Scientist: A tryptophan stands out at this site, sharing a helix with two phenylalanines. The target is a sigma-70 region 4 family protein from Treponema primitia, possibly just one domain, and the binder is a 68-residue minibinder.

Target: MEQKDKDEYKRYRDALKRIGQKKTLVLIDSHTMFRELFVSWLIKTGERLWQTYDFSSGSEKLAALFEKKPPDYILLRMDFDMKEALDFLSLIEKQNTKARTVVYSDNTDYTHVRAAYYGSSGGFLSTNETTKDILHCFSAVEYGNKYIDVHNAQKMADAAEKVKSLLKKEQEVFTLVQQGFSNAEMAAQLGIGKHSVENYLSALYTKFGVENRKNLETL

Starting binder: SYSDDERSAGAYTPTPIVRALEKKGLPDPEDEFAALLKILRTGRKSREEHEKMSNEEKADLLVEVNRE

Modelled complex:
Amino acid sequence: MEQKDKDEYKRYRDALKRIGQKKTLVLIDSHTMFRELFVSWLIKTGERLWQTYDFSSGSEKLAALFEKKPPDYILLRMDFDMKEALDFLSLIEKQNTKARTVVYSDNTDYTHVRAAYYGSSGGFLSTNETTKDILHCFSAVEYGNKYIDVHNAQKMADAAEKVKSLLKKEQEVFTLVQQGFSNAEMAAQLGIGKHSVENYLSALYTKFGVENRKNLETL
Amino acid sequence: SYSDDERSAGAYTPTPIVRALEKKGLPDPEDEFAALLKILRTGRKSREEHEKMSNEEKADLLVEVNRE
Repeated sequence: MEQKDKDEYKRYRDALKRIGQKKTLVLIDSHTMFRELFVSWLIKTGERLWQTYDFSSGSEKLAALFEKKPPDYILLRMDFDMKEALDFLSLIEKQNTKARTVVYSDNTDYTHVRAAYYGSSGGFLSTNETTKDILHCFSAVEYGNKYIDVHNAQKMADAAEKVKSLLKKEQEVFTLVQQGFSNAEMAAQLGIGKHSVENYLSALYTKFGVENRKNLETL
Repeated sequence: SYSDDERSAGAYTPTPIVRALEKKGLPDPEDEFAALLKILRTGRKSREEHEKMSNEEKADLLVEVNRE
């Protein structure tokens, strides 16, 4: 870690320590080793900032904690199966309206990042970030902002600009591709021919500068 | 599929991986977690490969990565 990064890291940590009142932080992560090391770091870093609880998944104990000791911060790992993860995120946000929920994941595909960022009250954190970046996230969230790193923010902005330039049917096809629909499923869903789907896909490849459907699915 | 594992700042008990890291001379949670993030960021091990490793093997890798 360069001296500049060490100085910035300390500044964020010190700012967080000055908040005063001890908060409740809940971490929800099914990946055992990552959760254990993350919690160890959170407890050490947040010794005077928050009381940390961790869970591998939803449970009666988690629900009881939410009821008896509403969290101030929730850290939720969102894995690749987006439907279940988004439903759980929605439930958490509905039950904990005063909490700031940050979603984190090692999946930085555009659709995943967008869903996590807009679906959460605290934003999106990539597990590929440094501990300094994670502290920056906590600082931003404490001051009422949603967090997202510059790289993913730029990726989202670039994709949003390209989507705005698409014809309506192209936007519909793009959405279904991102959801994993086959060409036949897209044709059925949109009420158009399979040939038309192929033509829309070809236009999307050109407009996004990609070579194939897989590249388009994983922007 | 779920855990009732609850920990607080006043009741911290090191897990087996944390104890292994302390024994190998990497006791600082900052260094431990930073090394894990580096493994993931650089693609040194896939998640599947890492999950199959024993706690001793995981600790050895984290110590190695921290020294780099």

How do we judge mutations to the binder?

Colleague: Each trial is compared with the template, the best design so far. Structures and binding changes alike come from a model's predictions, not from measurement.

Scientist: What is the effect of R7Q with L37A?

Colleague: Predicted binding suffers badly. Binder R7 forms a salt bridge with target D54 and rests on V39, while binder L37 lies against target F34, T130 and T131. Glutamine removes the charge and alanine much of the hydrophobic surface. Either could matter, but the model cannot place this variant reliably.

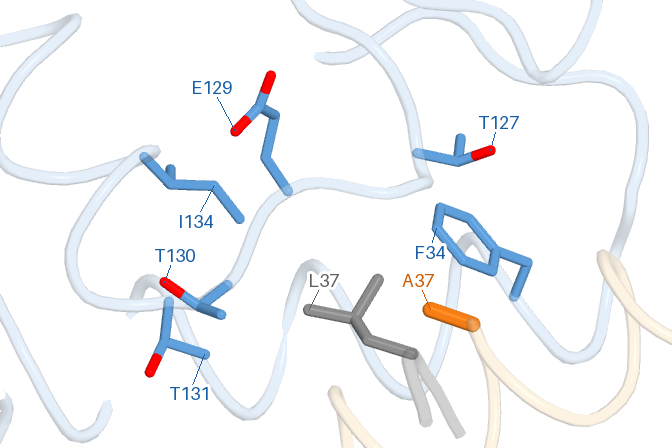
L37A near target F34, T130 and T131, with the old side chain gray, the new one orange and target residues blue. In every panel, a dashed line is a polar contact in that particular model; the text goes by what most predictions agree on, which may be fewer bonds.

Scientist: What do S1D and E30R do to the interaction?

Colleague: They loosen it greatly in the prediction, leaving no trustworthy pose. Binder S1 has no stable partner, whereas E30 hydrogen-bonds to target T131 and to that tryptophan, W41. Arginine cannot accept hydrogen bonds as a carboxylate does, which makes E30R the likelier cause.

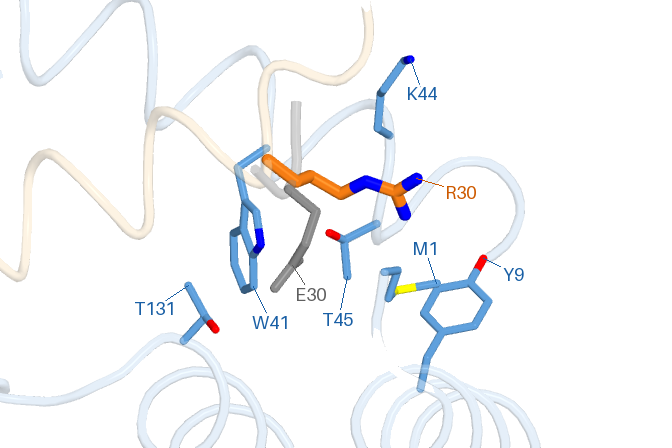
E30R with target Y9, W41, K44 and T131.

Scientist: How do E6F and H50Q affect binding?

Colleague: They enhance predicted binding, and this becomes the template. Binder E6 lies against target Y53; in a shifted pose, F6 nestles among target V26, Y53, F55, L65 and F66. Binder Q50 only grazes target M33, where histidine packed. Covering that hydrophobic patch with a ring plausibly drives the gain, though the mutations aren't tested separately.

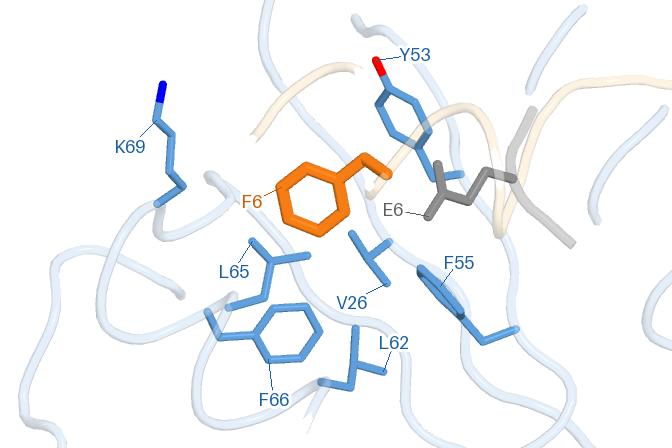
E6F with target V26, Y53, F55, L65 and F66, the old binder overlaid on the new pose.

Scientist: And the effect of A9G with K58Q?

Colleague: Predicted binding is essentially unaltered, so the template stays. Binder A9 touches target F55, while glycine only brushes target I43 and T52. Binder Q58 lies on target M33 as lysine does, suggesting that this contact needs no charge.

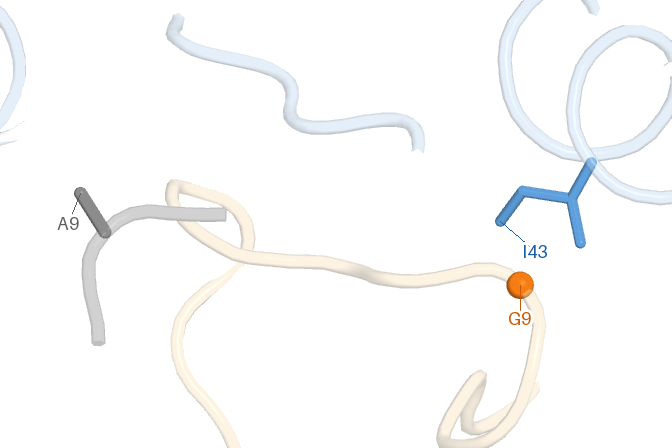
A9G near target I43, the old binder overlaid on the new pose.

Scientist: What happens with A9Y and E30S?

Colleague: The modelled interaction loosens sharply, with no dependable pose. In the template, binder E30 hydrogen-bonds to target Y9, W41 and T131, and serine is probably too short to span them. Tyrosine at binder position 9 might also crowd target F55.

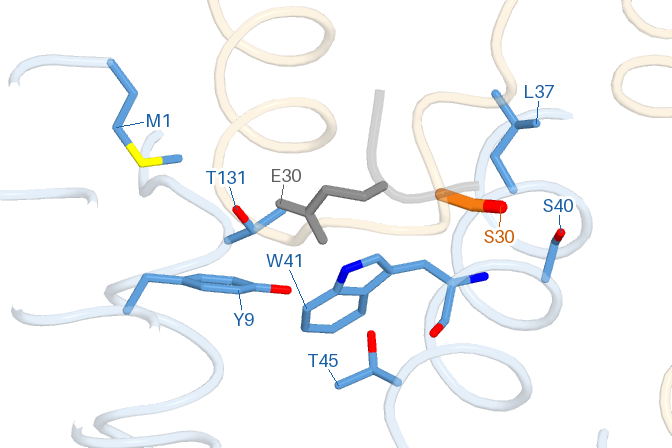
E30S with target Y9, W41 and T131, the variant overlaid on the earlier pose.

Scientist: What do L37Y and L62Y do?

Colleague: They severely impair predicted binding. Binder L37 sits against target F34, T130 and T131, and binder L62 against target M33 and L37. Tyrosines may be too bulky or polar for those spaces, but the variant's placement is too uncertain to say.

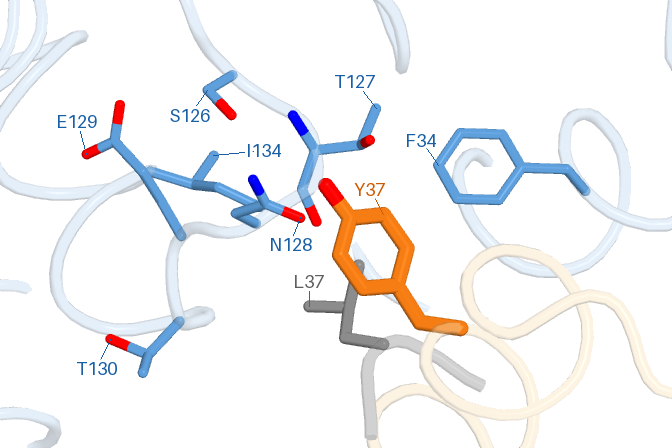
L37Y near target F34, T127, E129 and T130.

Scientist: How does binding respond to P16Y with L36W?

Colleague: It is predicted to suffer heavily, and no convincing complex emerges. Binder L36 fits against target M33, F34 and L37, where tryptophan may be too large. Binder P16 hardly reaches target E36, but replacing it could disturb the start of the binder's second helix.

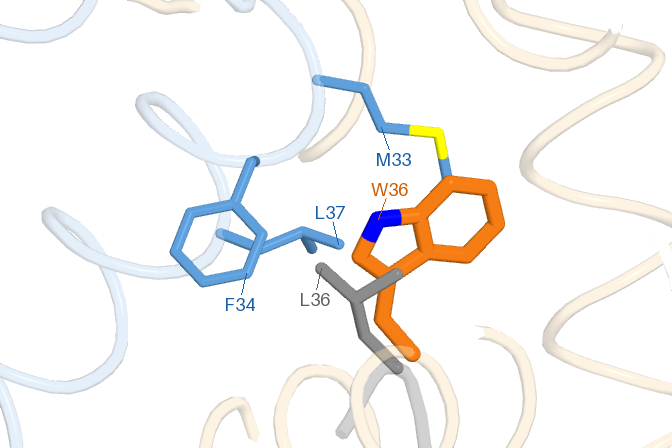
L36W with target M33, F34 and L37.

Scientist: What about I17M and P29G?

Colleague: They loosen the predicted interaction greatly. Binder M17 keeps isoleucine's contacts with target M33 and E36 and adds target L37. Glycine, however, gives up proline's hold on target S40 and K44, and neighbouring binder E30 no longer packs against target W41. That points toward P29G, perhaps because it also makes the backbone more flexible.

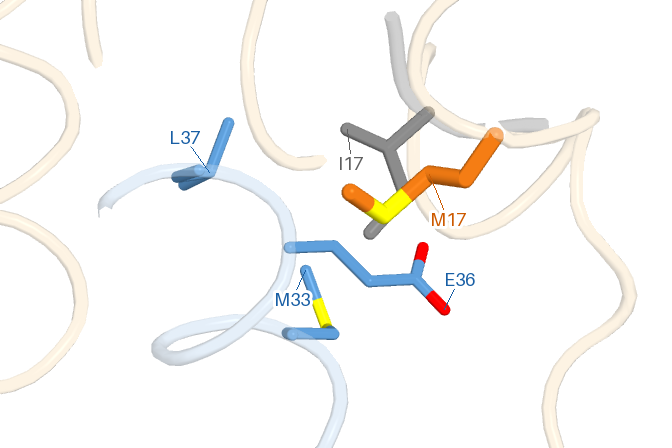
I17M with target M33, E36 and L37.

Scientist: What do I17S and K58I do to binding?

Colleague: They impair it badly in the model, which settles on no clear pose. Binder I17 and K58 both touch target M33. Serine offers that methionine little hydrophobic surface, and branched isoleucine may fit less easily than flexible lysine, so either could be responsible.

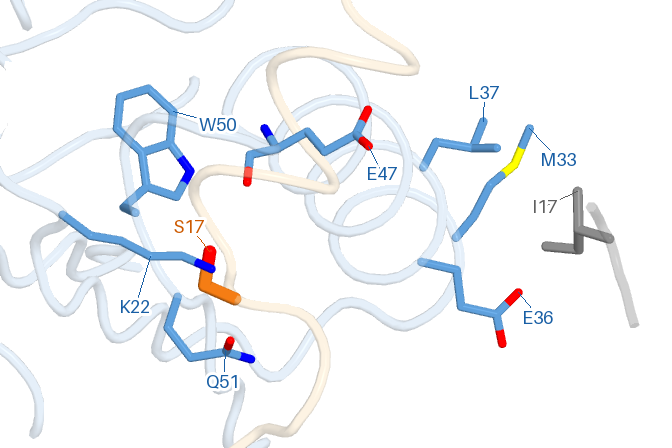
I17S with target M33, E36 and L37, the variant overlaid on the earlier pose.

Scientist: What is the effect of I17R with R41S?

Colleague: Predicted binding suffers greatly, again without a reliable pose. Although target E36 is nearby, arginine at binder position 17 would bring a charge to hydrophobic target M33. Serine may also forfeit the contact binder R41 makes with target N128.

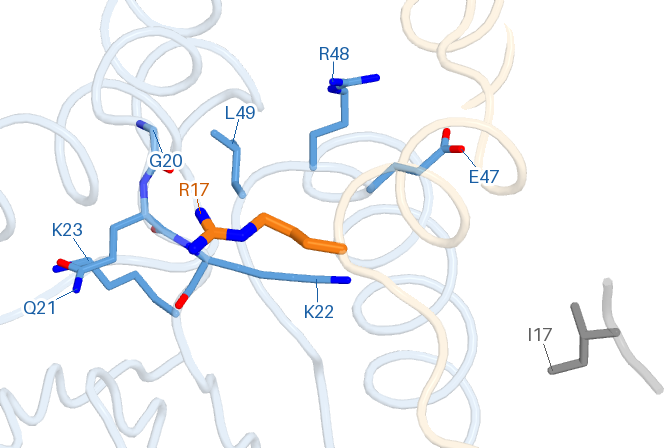
I17R with target K22, K23, E47 and R48, the variant overlaid on the earlier pose.

Scientist: What do A9T and E30D do to the interaction?

Colleague: They loosen it, by prediction. Binder D30 keeps the hydrogen bonds to target Y9 and W41, but loses the one to T131, along with glutamate's packing. Binder T9 leaves target F55 and only skims I43 and T52. With the charge preserved at position 30, the shorter reach may be what costs.

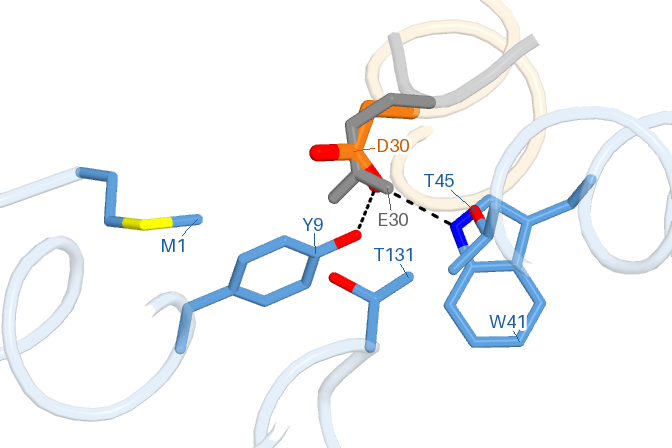
E30D with target Y9, W41 and T131.

Scientist: How about A34V with R47Q?

Colleague: They enhance predicted binding, giving a new template. Binder R47 rests on target H31; glutamine keeps that contact and adds a hydrogen bond, while binder E51 gains hydrogen bonds to target T32. Binder V34, like alanine, scarcely touches target T131, and binder L37 eases away from its partners. The new polar contacts may explain the gain, though valine could contribute.

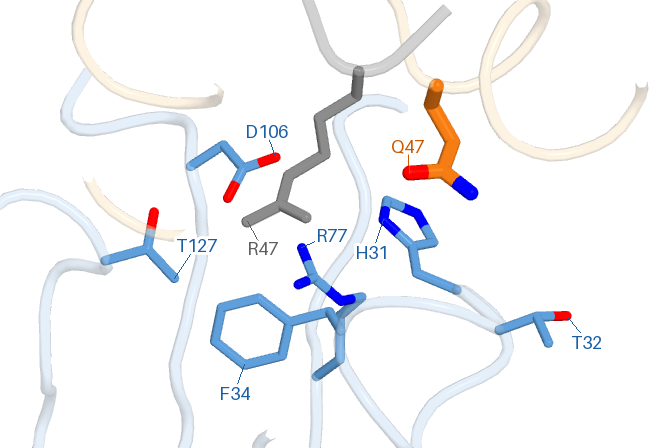
R47Q with target H31, T32, R77 and D106.

Scientist: And the effect of D5Q with Q47R?

Colleague: Predicted binding suffers. Binder Q5 stays on target L65 but loses aspartate's salt bridge to target K69. Restored binder R47 still touches target H31 and reaches F80, but hydrogen-bonds to target S30 instead. This fits a preference for glutamine at 47, though the lost salt bridge could equally explain it.

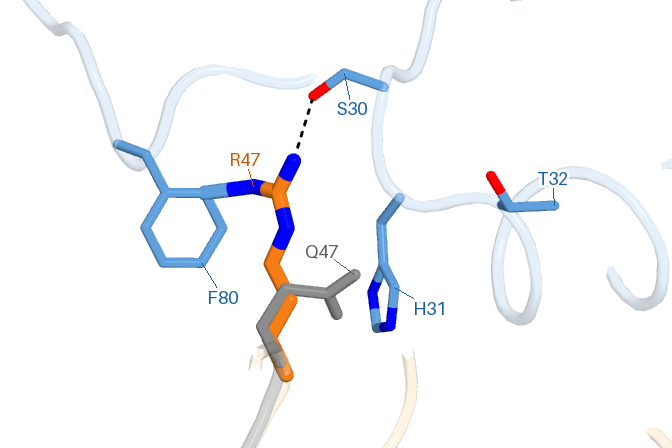
Q47R with target S30, H31 and F80.

Scientist: What happens with I17A and L37V?

Colleague: The predicted interaction loosens drastically, and the pose becomes uncertain. Alanine shortens the side chain that covers target M33 and E36. Binder L37 now only grazes target F34 and its surroundings, so I17A looks more suspect, although valine could also unsettle the binder's helix.

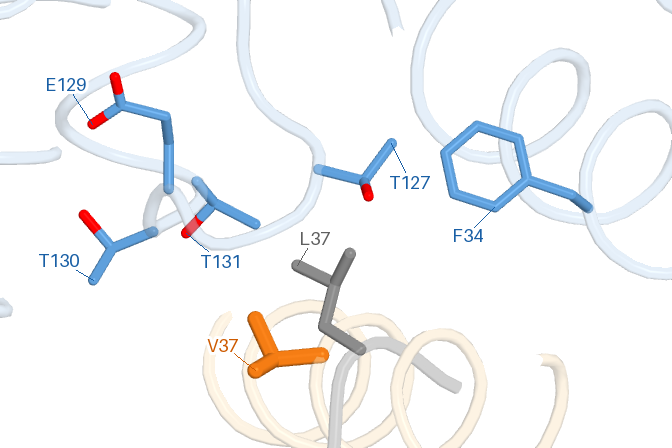
L37V near target F34, T127 and T131, the variant overlaid on the earlier pose.

Scientist: What do A9T and Q50N do to binding?

Colleague: They leave predicted binding about unchanged, and the template stays. Binder T9 trades alanine's contact with target F55 for target Q51 and T52, while binder N50 lies on target M33 as glutamine does. Threonine's tolerance here suggests that E30D caused the earlier loss, though the template differs.

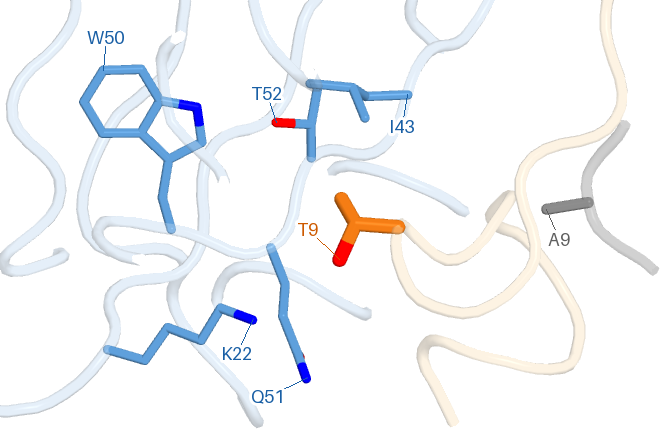
A9T with target Q51 and T52, the old binder overlaid on the new pose.

Scientist: Which design comes out best overall?

Colleague: The one carrying E6F, H50Q, A34V and R47Q. It is predicted to bind far better than the start, with a confidently modelled interface.

Final binder: SYSDDFRSAGAYTPTPIVRALEKKGLPDPEDEFVALLKILRTGRKSQEEQEKMSNEEKADLLVEVNRE

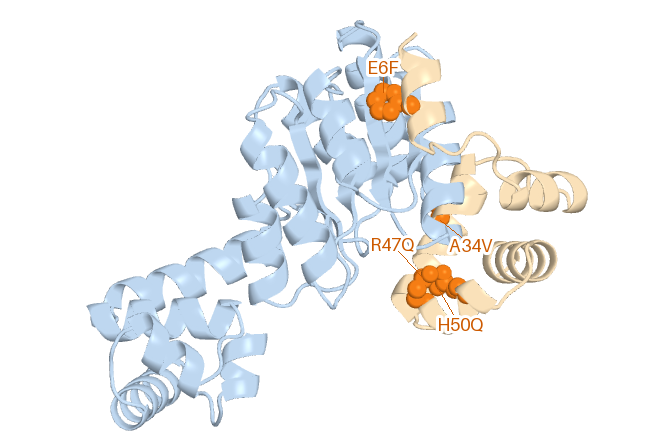
The final complex, with the target pale blue, the binder pale orange and side chains that differ from the start as orange spheres.

Scientist: So what does this target want from a binder?

Colleague: The predictions favor hydrophobic cover in two places. Binder F6 fills the patch around target Y53, F55 and F66. Binder F33, never mutated here, lies among target F34, L37, F38 and W41, while binder I17, L36 and L62 gather around target M33.

Around these, they favor well-matched polar groups: glutamate at binder 30 reaching target Y9 and T131 beside W41, glutamine at 47 for target H31, glutamate at 51 for target T32, and probably aspartate at 5 for target K69. Binder P29 seems worth keeping against target S40 and K44, while binder positions 9, 50 and 58 tolerate modest changes.

Since every mutation comes paired, the cautions are inferences. In the binder, the predictions argue against shortening E30 or reversing its charge, small or charged residues at 17, glycine at 29, shrinking L37, and bulky aromatics at 36, 37 or 62.